The starting design was a helical minibinder of 93 residues, modelled against a SnoaL-like domain-containing protein from Alphaproteobacteria.

Target: MTRPDPTQAAAEAARIVDAFLEASMRPDPVAAAAFMTPDVRIVFTGGRVFGHPGEATAFNAKRYRWVKKRILRNDVVPGPDETIVYNLGTLYGEWPDGTPFEGNRYIDRFVVRDGLIVSHEVWNDSAERILDPGLGA

Starting design: SEEEAKMEVIKEAFRHVLPRRRQRRELRRLIRKLLKEGKSDEEIMEEVKKFMRKNGGSFGVVERLLELGVSFEELLEALEELEEEDELEDDDD

In silico complex, binder last:
């Protein structure tokens, strides 16, 4: 029995990641969970470990009044059993006091198996922007 | 509403796992036929898995939706809505 064509699986993985991020940006963590396995491992900024996208939504609600991604690209690493997707871009939104921001850089790393996200890791420079508000202005 | 939001999630999932309109139409016809024939959820699931494999789409998201309580009737409804939307985009004549 042969595995699915890696190129086709990679394209599907990128689409699944985009769908997950669209749901997450609303935010709609219940919808976002449909694209993840029930035992997904989420590693958020600072090394915080979550098991459901709703926890990531709750964390973001403390850091931002609201936040969205300006997605630049997916860098995709196909493989026989899984596809890795790096989604890159910048964040924009409002800090809790209503001050707007844009340009915070991020990388999200996803591991996709059989059409579902099994791992999601998040890096961004939002903490740097908070510590030095003039940075990136 | 919650029902409208549920339908939008299902439709978005199908657009991503079956990106071609022909694939979605074929799946819609398959599920409709099996439901009319009174097939069990297990039988429908096996036929949908076969369909997804043949079309190069992963079954994982569909299986996840079913685990979250979405019925095959709701999947069919979402595919019917997608068919209506696809026809409006392509058949302006």
């Amino acid at each position: 029995m042969t595995r699915p064509d890696p190129t086709q699986a990679a394209a599907e993985a990128a689409r699944i990641v985009d769908a997950f991020l669209e749901a997450s940006m609303r935010p709609d963590p219940v919808a976002a969970a449909a694209f993840m396995t029930p035992d997904v491992r989420i590693v958020f900024t600072g090394g915080r470990v979550f098991g459901h996208p709703g926890e990531a939504t709750a964390f973001n609600a403390k850091r931002y009044r609201w936040v969205k991604k300006r997605i630049l690209r997916n860098d995709v690493v196909p493989g026989p059993d899984e596809t890795i997707v790096y989604n890159l871009g910048t964040l924009y939104g409002e800090w809790p006091d209503g001050t707007p921001f844009e340009g915070n850089r991020y990388i999200d790393r996803f591991v996709v198996r059989d059409g579902l996200i099994v791992s999601h890791e998040v890096w961004n420079d939002s903490a740097e922007r908070i510590l030095d508000p003039g940075l990136g202005a | 509403s919650e029902e409208e939001a549920k339908m939008e999630v299902i439709k978005e999932a199908f657009r991503h796992v079956l990106p071609r309109r022909r694939q979605r139409r074929e799946l819609r016809r398959l599920i409709r036929k099996l439901l009319k024939e009174g097939k069990s959820d297990e039988e429908i699931m096996e036929e949908v898995k076969k369909f997804m494999r043949k079309n190069g789409g992963s079954f994982g998201v569909v299986e996840r939706l079913l685990e979250l309580g979405v019925s095959f009737e709701e999947l069919l409804e979402a595919l019917e809505e997608l068919e209506e939307e696809d026809e409006l985009e392509d058949d302006d004549d």

All structures and changes in binding described here were computed, not measured.

On the binder's first helix, Val9 lay against target Ala31, His16 against target Arg15 and Ala19, and Glu12 near the like-charged target Glu22. Binder residues Asn55, Gly56 and Ser58, leading into the fourth helix, hydrogen-bonded to the target's Gln8 or Glu12. On that helix, Val61, Arg64 and Leu68 covered a nonpolar target patch of Ala34, Phe35, Pro38 and Leu116.

When V9L and L65F were applied, contact with the target was predicted to weaken. Binder Val9 had rested on target Ala31, while binder Leu65 only grazed target Ala34. Both side chains grew, but the mutant had no reliable pose to show whether either caused crowding.

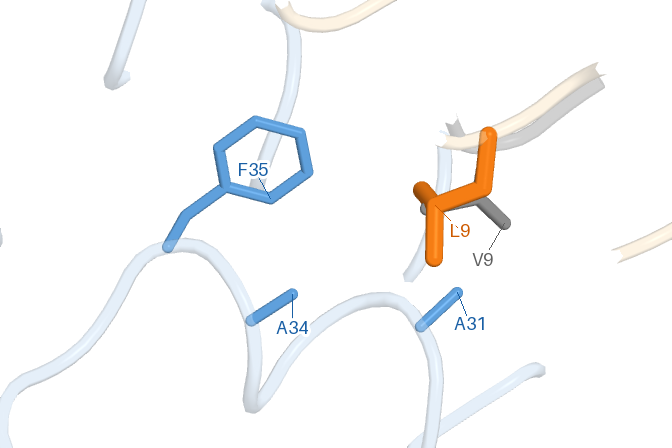
V9L near target Ala31, Ala34 and Phe35, with the old side chain gray, the new one orange and target residues blue. In every panel, a dashed line is a polar contact in that particular model; only those that persist from model to model count as bonds in the text.

The modelled interface for H16Y was likely worse than that of the parent. The histidine had lain against target Arg15 and Ala19. A longer aromatic side chain may have fitted poorly there, though the mutant could not be placed with confidence.

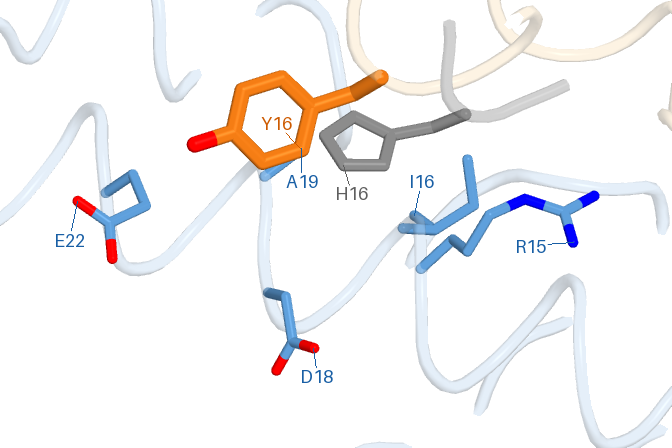
H16Y near target Arg15, Ala19 and Glu22.

Taken together, R53Y and R64W were a predicted setback. Binder Arg53 had no lasting contact, whereas Arg64 had hydrogen-bonded to the backbone of target Met36. Losing that bond was a plausible cost, but no dependable pose emerged to support the idea.

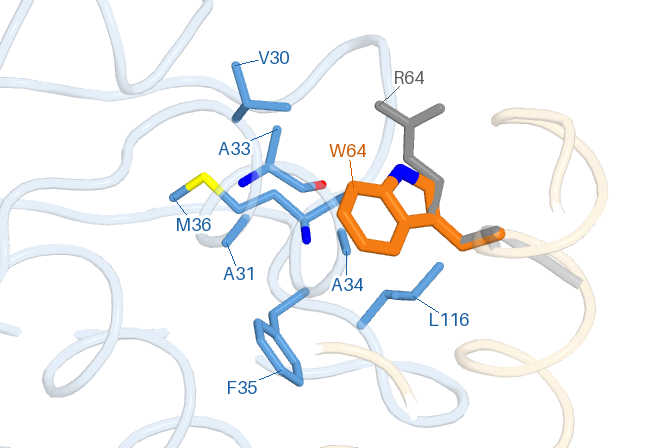
R64W laid onto the parent's pose, near target Ala34, Met36 and Leu116.

With P19F and F59L, computed binding came out weaker than for the parent. The binder's loop residue Pro19 had leaned on target Arg15, and its Phe59 had brushed target Asp114. Removing a proline can loosen a loop, but the mutant's uncertain placement left the cause open.

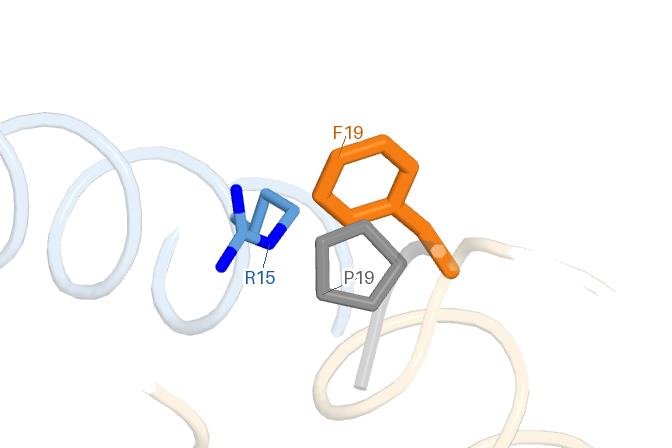
P19F beside target Arg15.

Applied to the parent, still the starting design, V9L and R53Y were predicted to favor binding greatly. Binder Leu9 reached beyond target Ala31 to Ala34 and Phe35. On the binder's third helix, Tyr53 settled against target Met1 and hydrogen-bonded to target Asp114, which also gained bonds from binder Ser58, Phe59 and Gly60. An aspartate suits the free backbone amides at the start of a helix, which may explain part of the gain. Each substitution had lost with a different partner and neither was tested alone, so the credit went to the pair. This mutant became the parent.

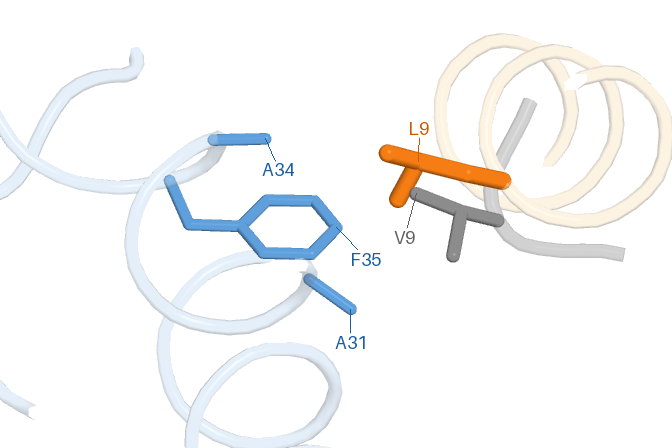
V9L beside target Ala31, Ala34 and Phe35.

R20K with Y53E lowered the expected affinity. Binder position 20 made no stable contact with either side chain. Glu53 gave up the tyrosine's contacts, and the newly gained bonds from binder residues 58 to 60 to target Asp114 disappeared too. A carboxylate was probably a poor neighbor for that aspartate.

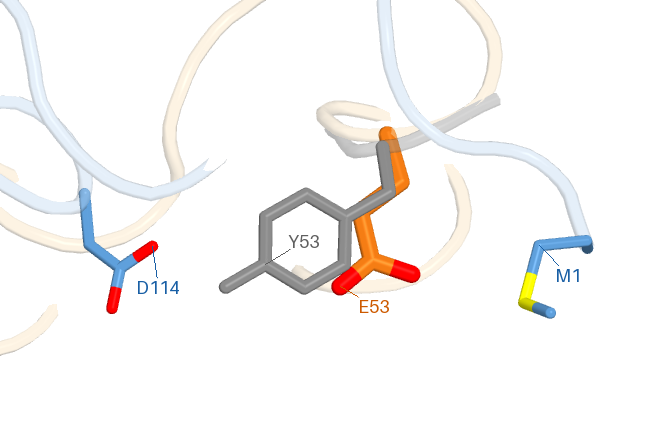
Y53E with target Met1 and Asp114.

When E12F was applied, contact with the target was predicted to strengthen. The binder's glutamate had only skimmed target Ala19 and Arg26, while the phenylalanine nestled against target Ala19, Glu22 and Phe35. Covering this surface and removing a negative charge near target Glu22 apparently outweighed some packing lost by binder Leu9 and His16. The substitution was carried forward.

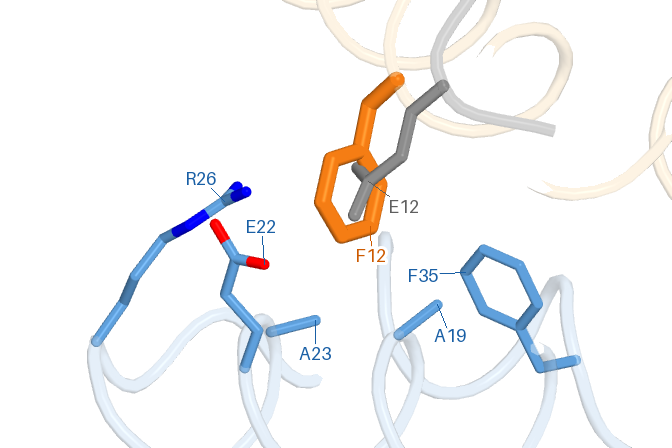
E12F among target Ala19, Glu22, Ala23, Arg26 and Phe35.

For G57L with R64N, the modelled interface was likely better than the parent's. Binder Leu57, like the glycine, hardly met the target. Binder Asn64 hydrogen-bonded to the backbone of target Ala34 as well as Met36 and lay against target Leu116, although binder Leu68 lost its contact. A short amide seemed to suit this exposed backbone, but its effect was not isolated. Both substitutions were kept.

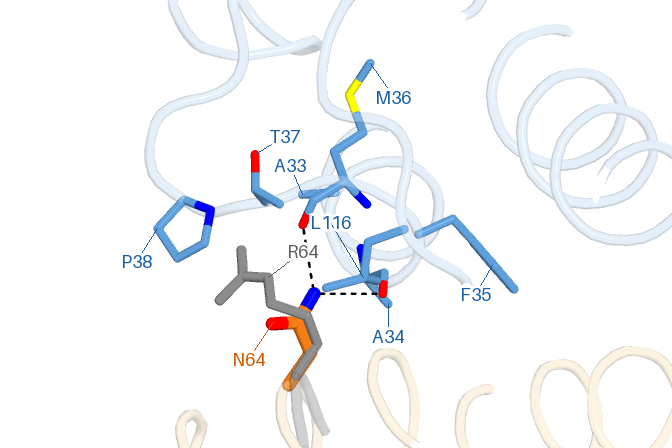
R64N near target Ala34, Met36, Pro38 and Leu116.

Y53L and N64A amounted to a large predicted setback, with no trustworthy pose. Leucine could not reproduce the tyrosine's hydrogen bond to target Asp114, nor alanine the asparagine's bonds to the target backbone. Either loss may have been responsible.

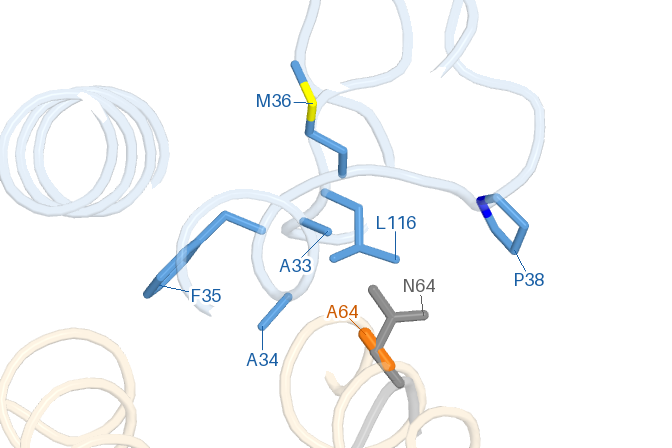
N64A near target Ala34, Met36 and Leu116.

With F12M and G60S, predicted binding came out weaker. In the parent, binder Phe12 touched target Ala19, Glu22, Ala23, Arg26 and Phe35, and methionine let go of Ala19 and Arg26. Binder Ser60 bonded to target Asp114 and reached target Leu116, but binder Tyr53 lost its own bond to the aspartate. The serine's contacts seemingly did not repay these losses.

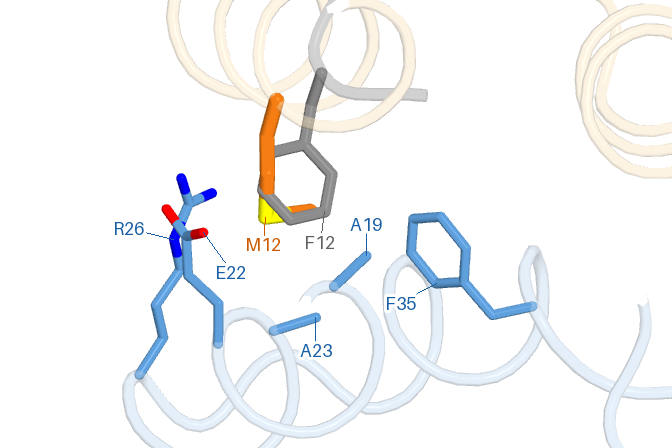
F12M among target Ala19, Glu22, Ala23, Arg26 and Phe35.

Applied to the parent, G56I disfavored binding in the model. The isoleucine pressed against target Pro4 and Gln8, which the loop glycine had scarcely reached, yet binder Tyr53 again lost its bond to target Asp114. Glycine may have allowed a loop shape that other residues adopt less easily.

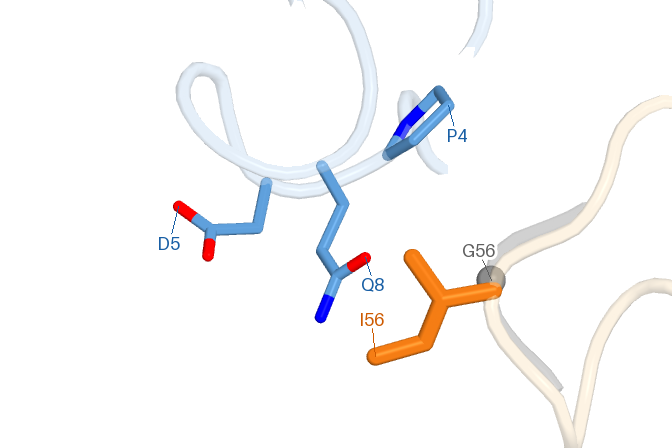
G56I near target Pro4, Asp5 and Gln8.

A13L with N64I sharply reduced the expected affinity, and no reliable pose was found. Binder Ala13 had only grazed target Phe35. Isoleucine at binder position 64 had no polar side chain to offer the target backbone, a possible cause shared with the earlier alanine, though both came with a second substitution.

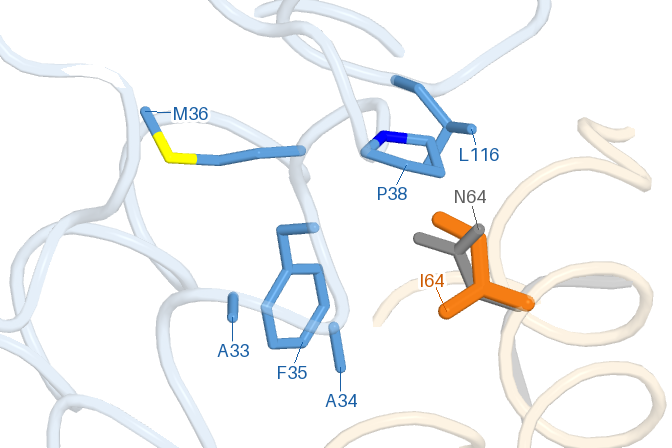
N64I laid onto the parent's pose, near target Ala34, Met36 and Leu116.

When F12M and L57S were applied, contact was predicted to weaken. Binder position 57 stayed marginal, while Met12 held only target Glu22 and Phe35. New packing by binder Leu9, Ala13 and His16 did not appear to compensate. Both methionine mutants suggested that a broad ring covered this site better than a flexible chain.

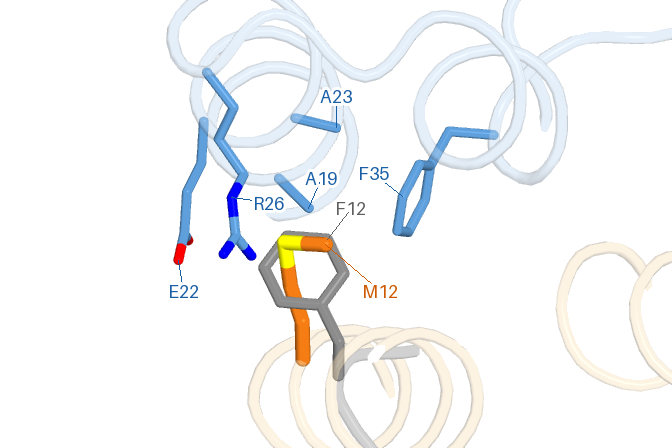
F12M with target Ala19, Glu22, Ala23, Arg26 and Phe35.

The computed interface for L9A with G56N was likely worse than the parent's. Binder Ala9 still touched target Ala31, Asn56 met target Gln8, and Val61 shifted from target Phe35 to Leu116. These contacts did not clearly explain the result, though it fitted a preference for glycine in the loop.

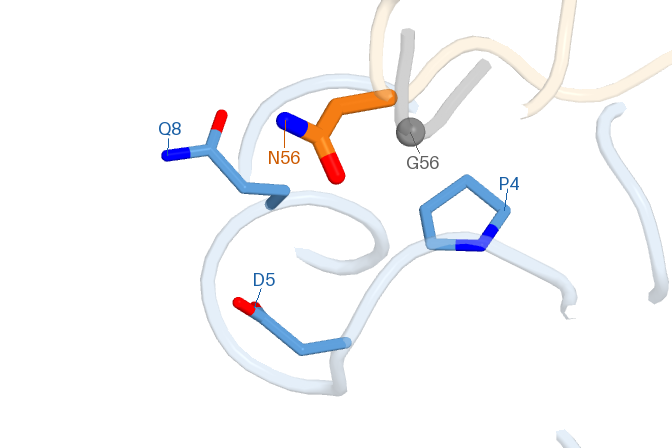
G56N near target Pro4, Asp5 and Gln8.

F12Q was, in sum, a large predicted setback. The glutamine hydrogen-bonded to target Arg26 but surrendered all the ring's packing, and binder Gly60 lost its backbone bond to target Asp114. As a lone substitution, it gave good reason to think that nonpolar coverage mattered more here than a hydrogen bond.

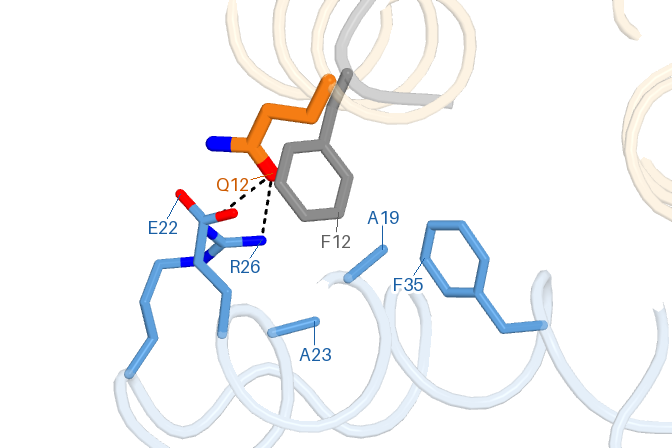
F12Q among target Ala19, Glu22, Arg26 and Phe35.

With P19E and V61R, computed binding came out far weaker, and the mutant could not be reliably placed. Binder Pro19 had rested on target Arg15, and Val61 on target Phe35. A glutamate might pair with that arginine, but losing the proline or putting a long, charged side chain into the nonpolar patch may have cost more.

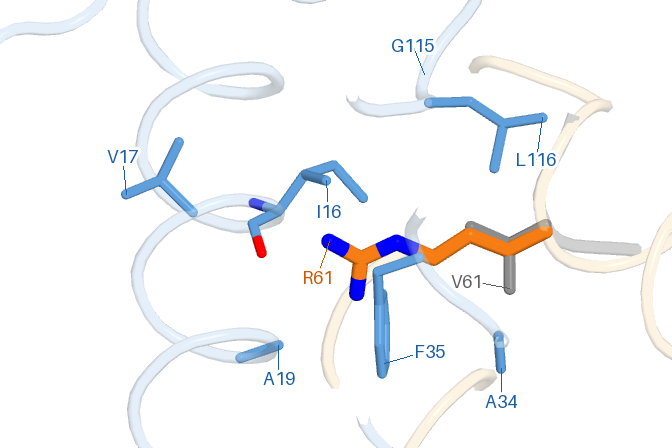
V61R laid onto the parent's pose, near target Ile16, Phe35 and Leu116.

Applied to the parent, L9V, H16A and L68K were predicted to favor binding. The restored binder Val9 still met target Ala31. Binder Ala16 kept the backbone bond to target Arg15 and now lay against target Phe35, while binder Lys68 just brushed target Ala33. Binder Gly60 and Asn64 gained bonds to target Asp114 and the Ala33 backbone, respectively, and binder Val61 traded target Phe35 for Leu116. A smaller residue at position 16 may have let the binder settle closer, in keeping with the H16Y result, but no substitution could be credited alone. All three were kept.

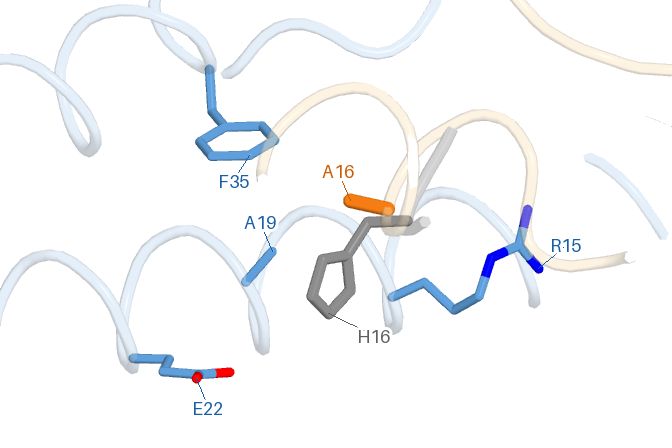
H16A near target Arg15, Ala19, Glu22 and Phe35.

That mutant was the best design overall, with predicted binding far better than at the start. It carried E12F, H16A, R53Y, G57L, R64N and L68K.

Final design: SEEEAKMEVIKFAFRAVLPRRRQRRELRRLIRKLLKEGKSDEEIMEEVKKFMYKNGLSFGVVENLLEKGVSFEELLEALEELEEEDELEDDDD

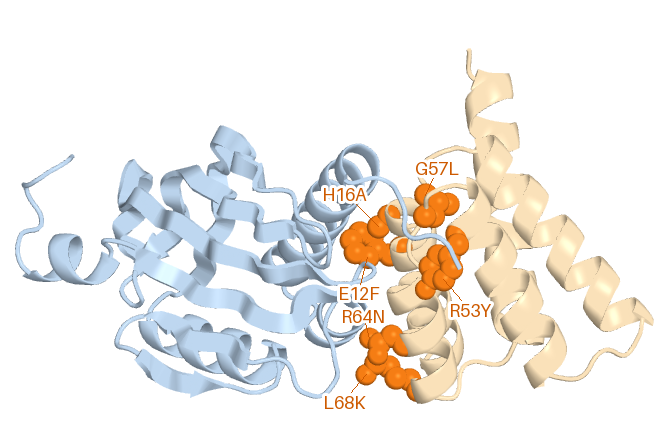
The final complex, with the target pale blue, the binder pale orange and side chains that differ from the start as orange spheres.

The predictions favored a binder with three anchors. One was an aromatic ring at binder position 12, spread over the target surface around Ala19 and Phe35, and this had the most direct support. Another was a hydrogen-bond network around target Asp114, built from binder Tyr53 and residues 58 to 60. The third was a short amide at binder position 64, facing the backbone of target Ala33, Ala34 and Met36.

Around these anchors, the favored binder had small nonpolar side chains at 9, 16 and 61, proline at 19 and glycine at 56. The predictions argued against a polar or acidic residue at 12, tyrosine at 16 and isoleucine at 56. Less certainly, because the substitutions came in pairs, they also disfavored methionine at 12, giving up Tyr53, a charge at 61 and nonpolar side chains at 64.